Scientist: The target is a DUF3775 domain-containing protein from an unclassified Novosphingobium, possibly just one domain of it. Its sequence is: MPTLTITPDSAFEILLKARLYDVKVPQSDPDSGSNPSDDNGVDTLEFGAHDDTRHELVSAISDLNDDEQADLVALILVGRGDFTLAQWREAREAANDVGRAQIPDMIVGIPLVSDYLEEGLSLFNESLADYIDRH

The starting design is a 66-residue minibinder: SPARVERAFERYRKDTAALDRFIAEEAKKLSVEELEFFIELVEKNGYPVLQKMLLKFRLRKAKERQ

The two are predicted to dock like this:
Amino acid sequence: MPTLTITPDSAFEILLKARLYDVKVPQSDPDSGSNPSDDNGVDTLEFGAHDDTRHELVSAISDLNDDEQADLVALILVGRGDFTLAQWREAREAANDVGRAQIPDMIVGIPLVSDYLEEGLSLFNESLADYIDRH
Amino acid sequence: SPARVERAFERYRKDTAALDRFIAEEAKKLSVEELEFFIELVEKNGYPVLQKMLLKFRLRKAKERQ
Repeated sequence: MPTLTITPDSAFEILLKARLYDVKVPQSDPDSGSNPSDDNGVDTLEFGAHDDTRHELVSAISDLNDDEQADLVALILVGRGDFTLAQWREAREAANDVGRAQIPDMIVGIPLVSDYLEEGLSLFNESLADYIDRH
Repeated sequence: SPARVERAFERYRKDTAALDRFIAEEAKKLSVEELEFFIELVEKNGYPVLQKMLLKFRLRKAKERQ
């Protein structure tokens, strides 16, 4: 069994931020019949809660050190099925094949990333339910 | 060959899940030249960084086999 450098608590904090980002839909106005004829109100509509949630997630990932980021990537890749747990070292090494600055945005852009991260953590016998129970 | 990679890319152009499976199953068998061309196609067509990372990992492993 490989050993995680990222703590389970840190990984679950990121998981929950990713899940919040996944459920927030970018603001769209599919029914524009509400008549915004007033143009002096072109204001901060582009600063939605979805953008704030994304920035918080990117920040949290960016704050991890190199080893923690490699573990986070490997958890996601194993959870997604790109590597098995037996291939843990290879999964960590894959993170080195793009620039470190690209890692946070890459992770945020993975569809269903919170589900993959949860699956990866479950292979290390870490469950979201246990995390929630102790917090 | 580059032609093989180009046909695979066109087949999966609008189906990211199929492209992901192709990378997972077939990229191990691609030559260094084929992998370099595939990475170029992914970059030119604005695919997510994840696919580029996985292809670059395979390229590094293929170069180690040379």

What is the site like?

Colleague: Target helices supply nonpolar residues such as Leu77, Ala94 and Met106, along with the charged Arg80, Glu93 and Asp97. Loops add Asp82, Phe83, Val98 and the stretch from Ile110 to Leu112. All structures and binding effects here come from computation, not measurement.

Scientist: How does the starting binder sit there?

Colleague: Mostly through helix 4, where Val49, Leu50, Met53 and Phe57 make nonpolar contacts and Arg60 and Lys61 pair with target acids. On helix 2, Asp20 forms a salt bridge with the target's Arg80. This design is the initial parent, meaning the best so far, on which each variant is built.

Scientist: What happens with Val49→Ile, Met53→Ile and Phe57→Tyr?

Colleague: They are predicted to weaken binding greatly, leaving no reliable placement on the target. In the parent's helix 4, Val49 touches the target's Met106, Met53 reaches Leu77 and Ala94, and Phe57 lies against Phe83. Branched isoleucine may fit worse than flexible methionine, or tyrosine's hydroxyl may lack room, but the effects can't be separated.

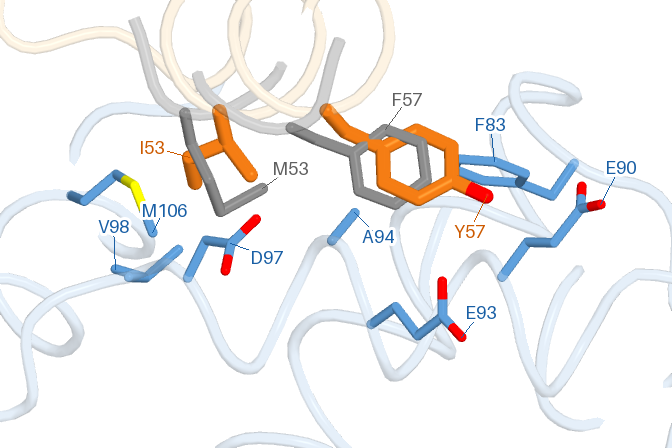
Met53→Ile and Phe57→Tyr near the target's Phe83, Ala94 and Met106, with old side chains gray, new ones orange and target residues blue. Only one of the repeated predictions is pictured each time, with dashes for its possible hydrogen bonds; only those that persist from model to model count as bonds in the text.

Scientist: And Ala17→Val, Asp20→Gly, Leu50→Val and Leu54→Val?

Colleague: That variant is a far better predicted binder and becomes the parent. On helix 2, Val17 gains contact with the target's Leu112, while Gly20 gives up the Arg80 salt bridge. On helix 4, Val50 keeps Met106 and Ile110 and adds Arg80, and Val54 settles against Asp82, which leucine only grazed.

Elsewhere, the binder's Ala24 meets Asp82, Pro48 meets Pro111 and Gln51 hydrogen-bonds to Arg80, though Val49 loses Val98 and Gln102. Smaller side chains may let the helices sit closer, but no single edit can take the credit.

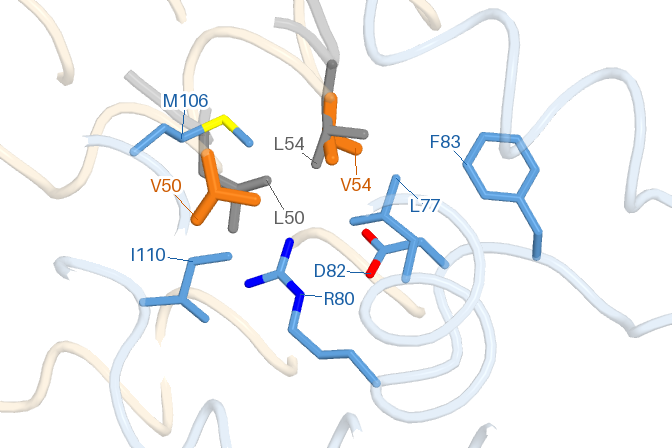
Leu50→Val and Leu54→Val with the target's Arg80, Asp82, Met106 and Ile110.

Scientist: What about Ala24→Glu alone?

Colleague: It is computed to be highly unfavorable, and no convincing complex emerges. Ala24 on helix 2 rests against the target's Asp82. A longer side chain probably crowds that loop, and glutamate would also bring like charges together.

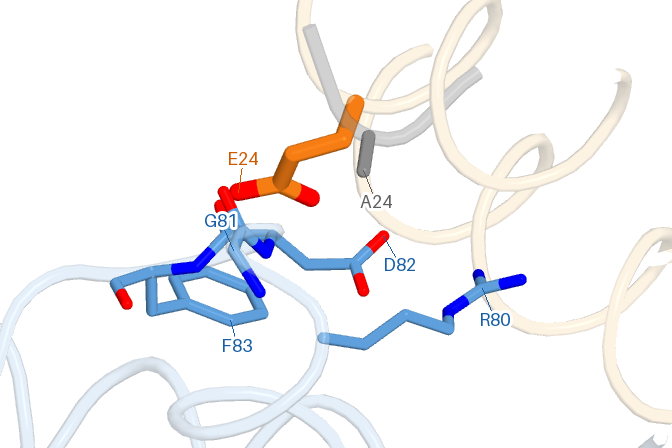
Ala24→Glu, laid onto the parent's pose, beside the target's Arg80, Asp82 and Phe83.

Scientist: Suppose it's Ala24→Gln, with Val49→Pro, Met53→Ala and Arg60→Lys?

Colleague: The modelled interface deteriorates sharply, and the binder's position becomes uncertain. Glutamine is neutral but still bulky beside the target's Asp82. On helix 4, alanine can't cover Met53's broad patch, which now includes Val73 and Ala95. Proline removes a backbone hydrogen-bond donor near Met106, and lysine may not reproduce Arg60's salt bridge to Asp97. Any of these could contribute.

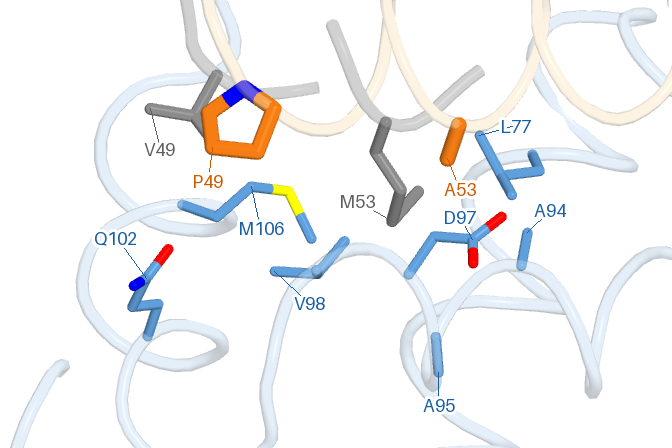
Met53→Ala and Val49→Pro with the target's Leu77, Ala94, Val98 and Met106.

Scientist: How does Ile23→Val fare?

Colleague: It is predicted to strengthen binding, so it is carried forward. Ile23 on helix 2 has no consistent target contact, and valine just brushes the target's Arg80 and Asp82. Such light contact explains little, though a smaller residue may help the helix settle.

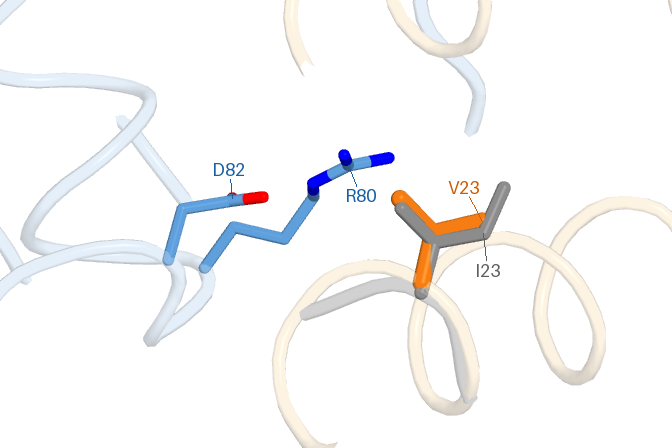
Ile23→Val near the target's Arg80 and Asp82.

Scientist: What do Ala24→Asp, Gln51→Arg, Lys56→His and Lys61→Arg do?

Colleague: They give a much poorer predicted binder with no well-defined pose. Position 24 again puts an acid beside the target's Asp82. On helix 4, Gln51's hydrogen bond to Arg80 is traded for possible repulsion between arginines. Lys56's contact with Asp97 and Lys61's salt bridge to Glu93 are also at stake, so the cause is unresolved.

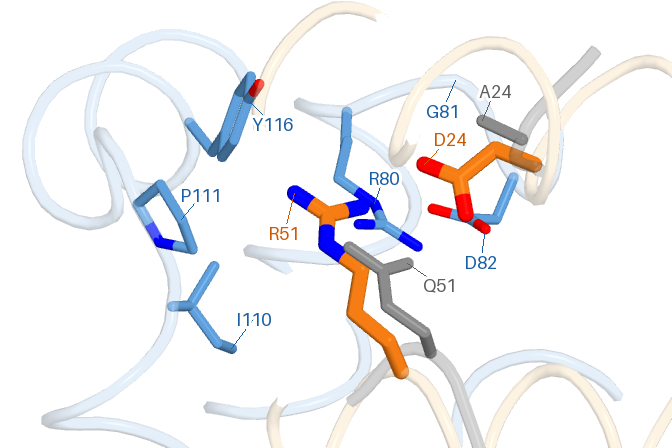
Ala24→Asp and Gln51→Arg, laid onto the parent's pose, with the target's Arg80 and Asp82.

Scientist: And Pro48→Leu, Val49→Pro and Arg58→Trp?

Colleague: Predicted binding weakens greatly. In the loop before helix 4, Leu48 loses proline's contact with the target's Pro111, while Pro49 still touches Met106. Further along that helix, Trp58 stays against Phe83 but lacks arginine's hydrogen bond to the Asp82 backbone. The binder's Val17 also leaves Leu112, so several losses may add up.

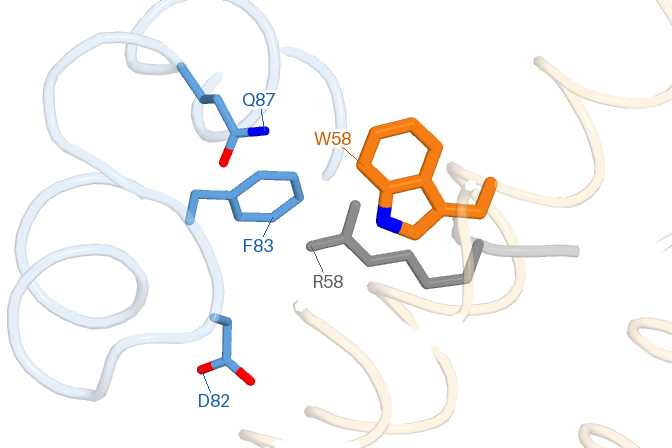
Arg58→Trp with the target's Asp82, Phe83 and Gln87.

Scientist: What does Gln51→Asn do by itself?

Colleague: It is computed to be unfavorable. This helix 4 residue still hydrogen-bonds to the target's Arg80, but its surroundings shift. The binder's Val17 moves from Leu112 to Arg80 and Tyr116, Arg21 bonds to the Arg80 backbone, Val50 loses Arg80 and Met53 loses Ala95. The shorter amide may keep its bond at a cost to packing.

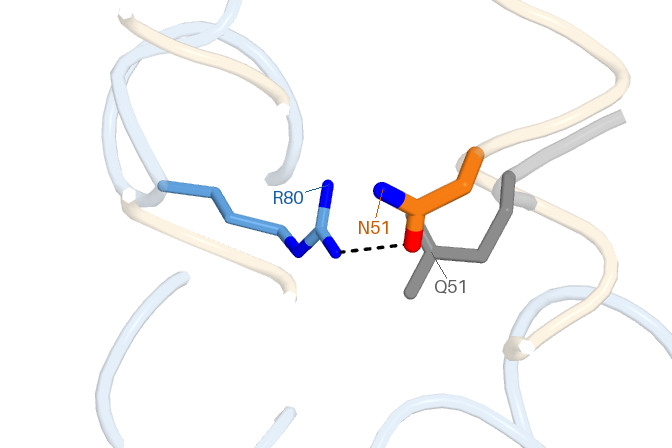
Gln51→Asn beside the target's Arg80.

Scientist: What if Gln51→Asn comes with Thr16→Asn and Phe38→Leu?

Colleague: The modelled interface improves, and all three edits enter the parent. Asn51 keeps the bond to the target's Arg80, and the binder's Val54 gains Leu77. Position 16 on helix 2 only skims Pro111 before and after, and position 38 on helix 3 makes no lasting contact. Since Gln51→Asn alone is unfavorable, the gain seems to need one or both companions, though the contacts don't show why.

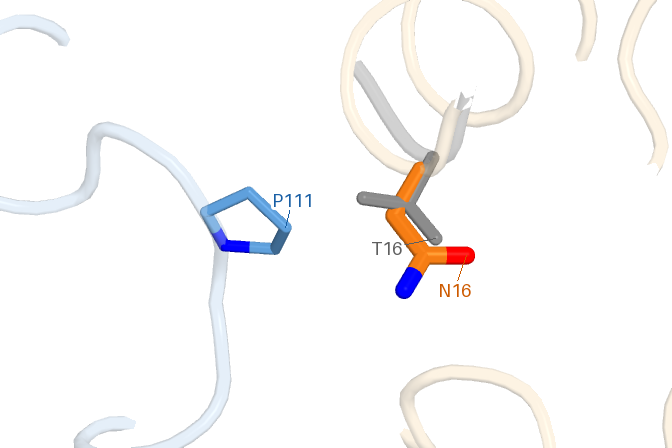
Thr16→Asn near the target's Pro111.

Scientist: How about Val17→Met, Val50→Ala, Asn51→Arg and Lys61→Arg?

Colleague: Together they are predicted to weaken binding severely, with no dependable docking. Methionine may overfill Val17's place against the target's Leu112, and alanine offers Met106 and Ile110 less surface than Val50. Arginine at 51 again risks repelling Arg80, while at 61 it keeps the charge that pairs with Glu93 but changes the shape.

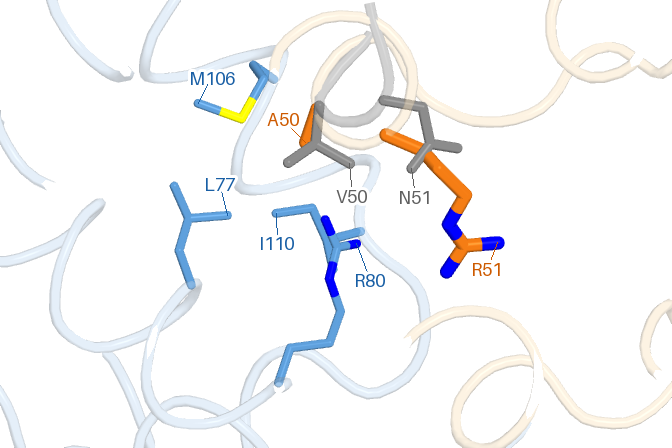
Val50→Ala and Asn51→Arg with the target's Arg80, Met106 and Ile110.

Scientist: And Lys28→Tyr, Asn51→Ala and Arg60→Glu?

Colleague: This is a far poorer predicted binder, without a trustworthy pose. Lys28 on helix 2 has no regular target contact, but the other edits remove polar partners. Alanine's side chain can't hydrogen-bond to the target's Arg80, and glutamate puts a negative charge where Arg60 bridges Glu93 and Asp97. Both are plausible causes.

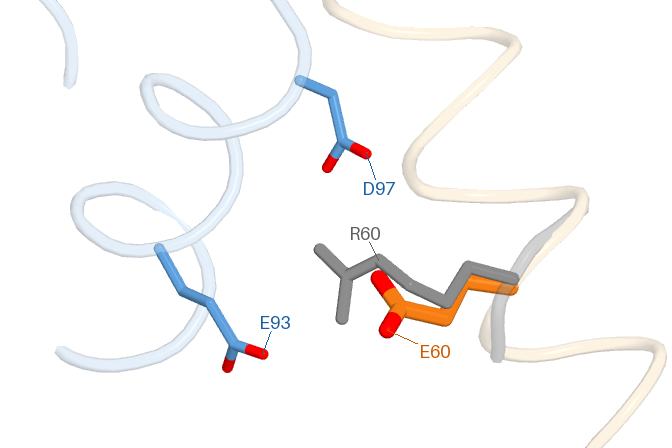
Arg60→Glu, laid onto the parent's pose, with the target's Glu93 and Asp97.

Scientist: What about Arg58→Trp on its own?

Colleague: The modelled interface deteriorates markedly. Tryptophan retains contact with the target's Phe83, but the hydrogen bond to the Asp82 backbone disappears. The binder's Asn16 and Val17 engage Arg80 and Val54 gains Phe83, while Val17 loses Leu112, Ala24 loses Arg80 and Met53 loses Val73. Arginine apparently suits this loop because it can both pack and reach the backbone, with a charge that complements Asp82.

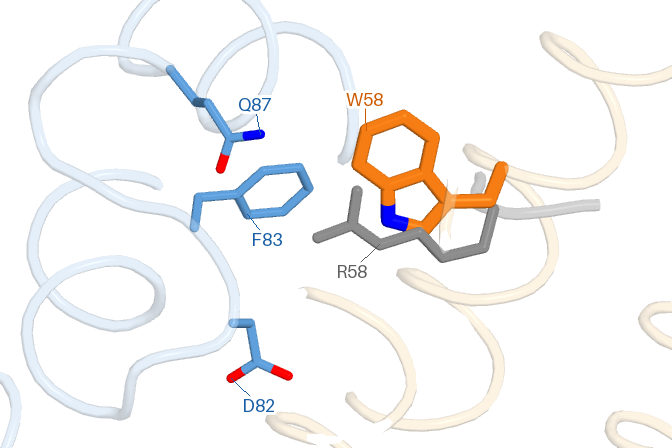
Arg58→Trp beside the target's Asp82 and Phe83.

Scientist: How do Glu26→Asn, Lys28→Glu and Val49→Pro come out?

Colleague: They are computed to be unfavorable. Neither helix 2 position holds a target contact before or after, while Pro49 only grazes Met106, which valine packs against. The binder's Asn16, Val17 and Arg21 engage Arg80, but the same Leu112, Ala24–Arg80 and Val73 contacts are lost. Proline may disturb the start of helix 4, though the charge changes could matter too.

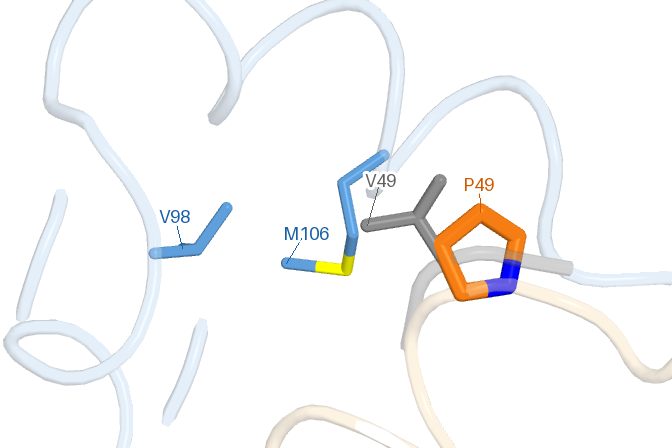
Val49→Pro near the target's Val98 and Met106.

Scientist: And Lys28→Glu with Glu34→Gln and Arg58→Trp?

Colleague: The result is a much poorer predicted binder. Position 28 and helix 3's position 34 form no persistent target contacts either way. Trp58 again touches the target's Phe83 without bonding to Asp82, and Val17 again leaves Leu112. This resembles Arg58→Trp alone, which is probably enough to explain it.

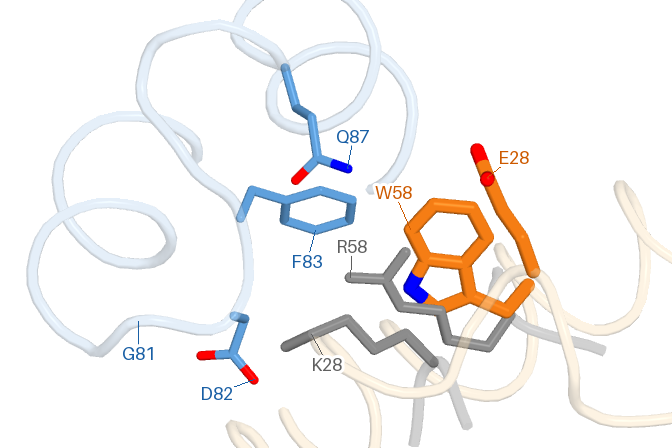
Arg58→Trp and Lys28→Glu with the target's Gly81, Asp82 and Phe83.

Scientist: What does Glu25→Gln do?

Colleague: Predicted binding is essentially unchanged, and the parent stays. Neither side chain engages the target from this helix 2 position, so its charge appears to matter little.

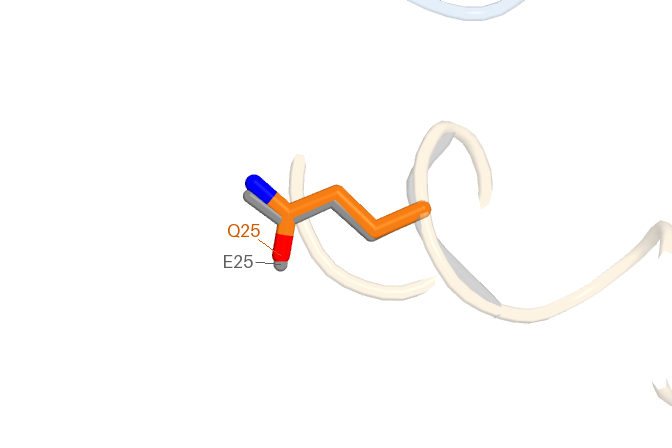
Glu25→Gln, with no target residue close enough to draw.

Scientist: And Val32→Ile?

Colleague: The modelled interface holds about level, and the edit isn't kept. Both residues on helix 3 lack stable target contact, so the extra carbon presumably adds nothing to the interface.

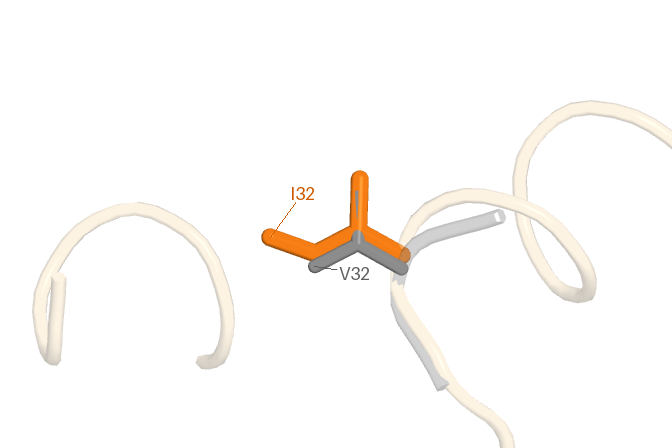
Val32→Ile, with no target residue near enough to show.

Scientist: What happens with Lys28→Arg, Arg60→Gln and Lys61→Gln?

Colleague: They are computed to be strongly unfavorable, and the binding arrangement is left undefined. Lys28 has no steady partner to lose, but Arg60 pairs with the target's Glu93 and Asp97, and Lys61 with Glu93. Glutamine can hydrogen-bond but can't form salt bridges, so the loss of positive charge on helix 4 is the likely cause.

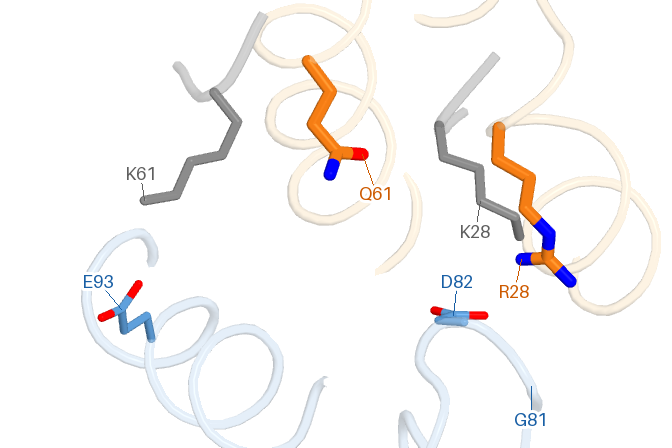
Lys28→Arg and Lys61→Gln with the target's Gly81, Asp82 and Glu93.

Scientist: How about Val50→Leu, Lys56→Arg and Arg60→Gln?

Colleague: These helix 4 edits are predicted to weaken binding greatly, with no credible placement. Leucine may crowd Val50's place against the target's Met106 and Ile110, although the starting design accommodates it. Arginine alters the side chain lying on Asp97, and glutamine again removes Arg60's charge. Their separate effects are unknown.

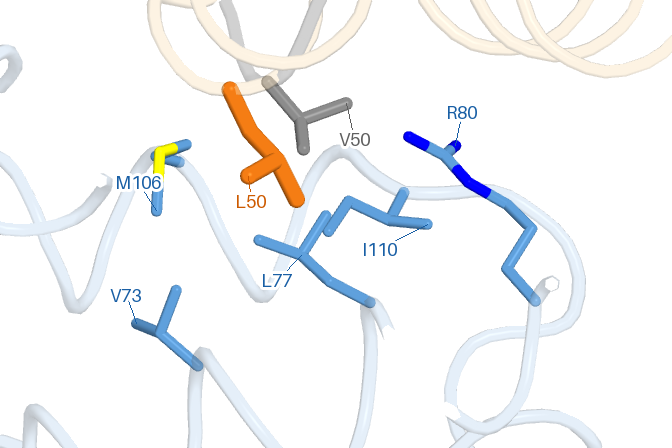
Val50→Leu with the target's Leu77, Arg80, Met106 and Ile110.

Scientist: Which design is best overall?

Colleague: The one carrying Thr16→Asn, Ala17→Val, Asp20→Gly, Ile23→Val, Phe38→Leu, Leu50→Val, Gln51→Asn and Leu54→Val. It is a far better predicted binder than the start, with a confidently modelled interface. Its sequence is: SPARVERAFERYRKDNVALGRFVAEEAKKLSVEELEFLIELVEKNGYPVVNKMVLKFRLRKAKERQ

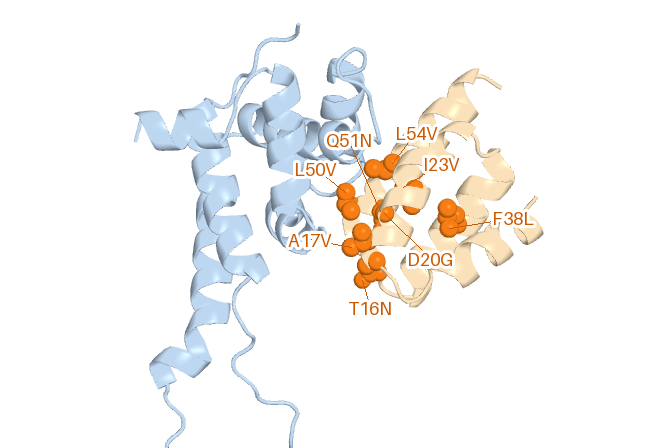
The final complex, with the target pale blue, the binder pale orange and side chains that differ from the start as orange spheres.

Scientist: So what does this target want from a binder?

Colleague: The predictions favor a nonpolar face on helix 4, with flexible Met53 across the target's Leu77, Ala94, Val98 and Met106, and aromatic Phe57 against Phe83. Compact side chains surround them: valines at binder positions 17, 49, 50 and 54, Ala24 against Asp82, and Pro48 against Pro111.

Among polar residues, they favor Arg58 at the target's Asp82 backbone, an amide at binder position 51 for Arg80, and positive Lys56, Arg60 and Lys61 facing Glu93 and Asp97. Whether asparagine or glutamine suits 51 depends on the rest of the binder.

The clearest things to avoid, each computed to be costly alone, are glutamate at 24 and tryptophan at 58. On evidence from combined edits only, the predictions also disfavor other enlargements at 24, proline at 49, arginine at 51, replacing Met53, and removing the positive charge at 60.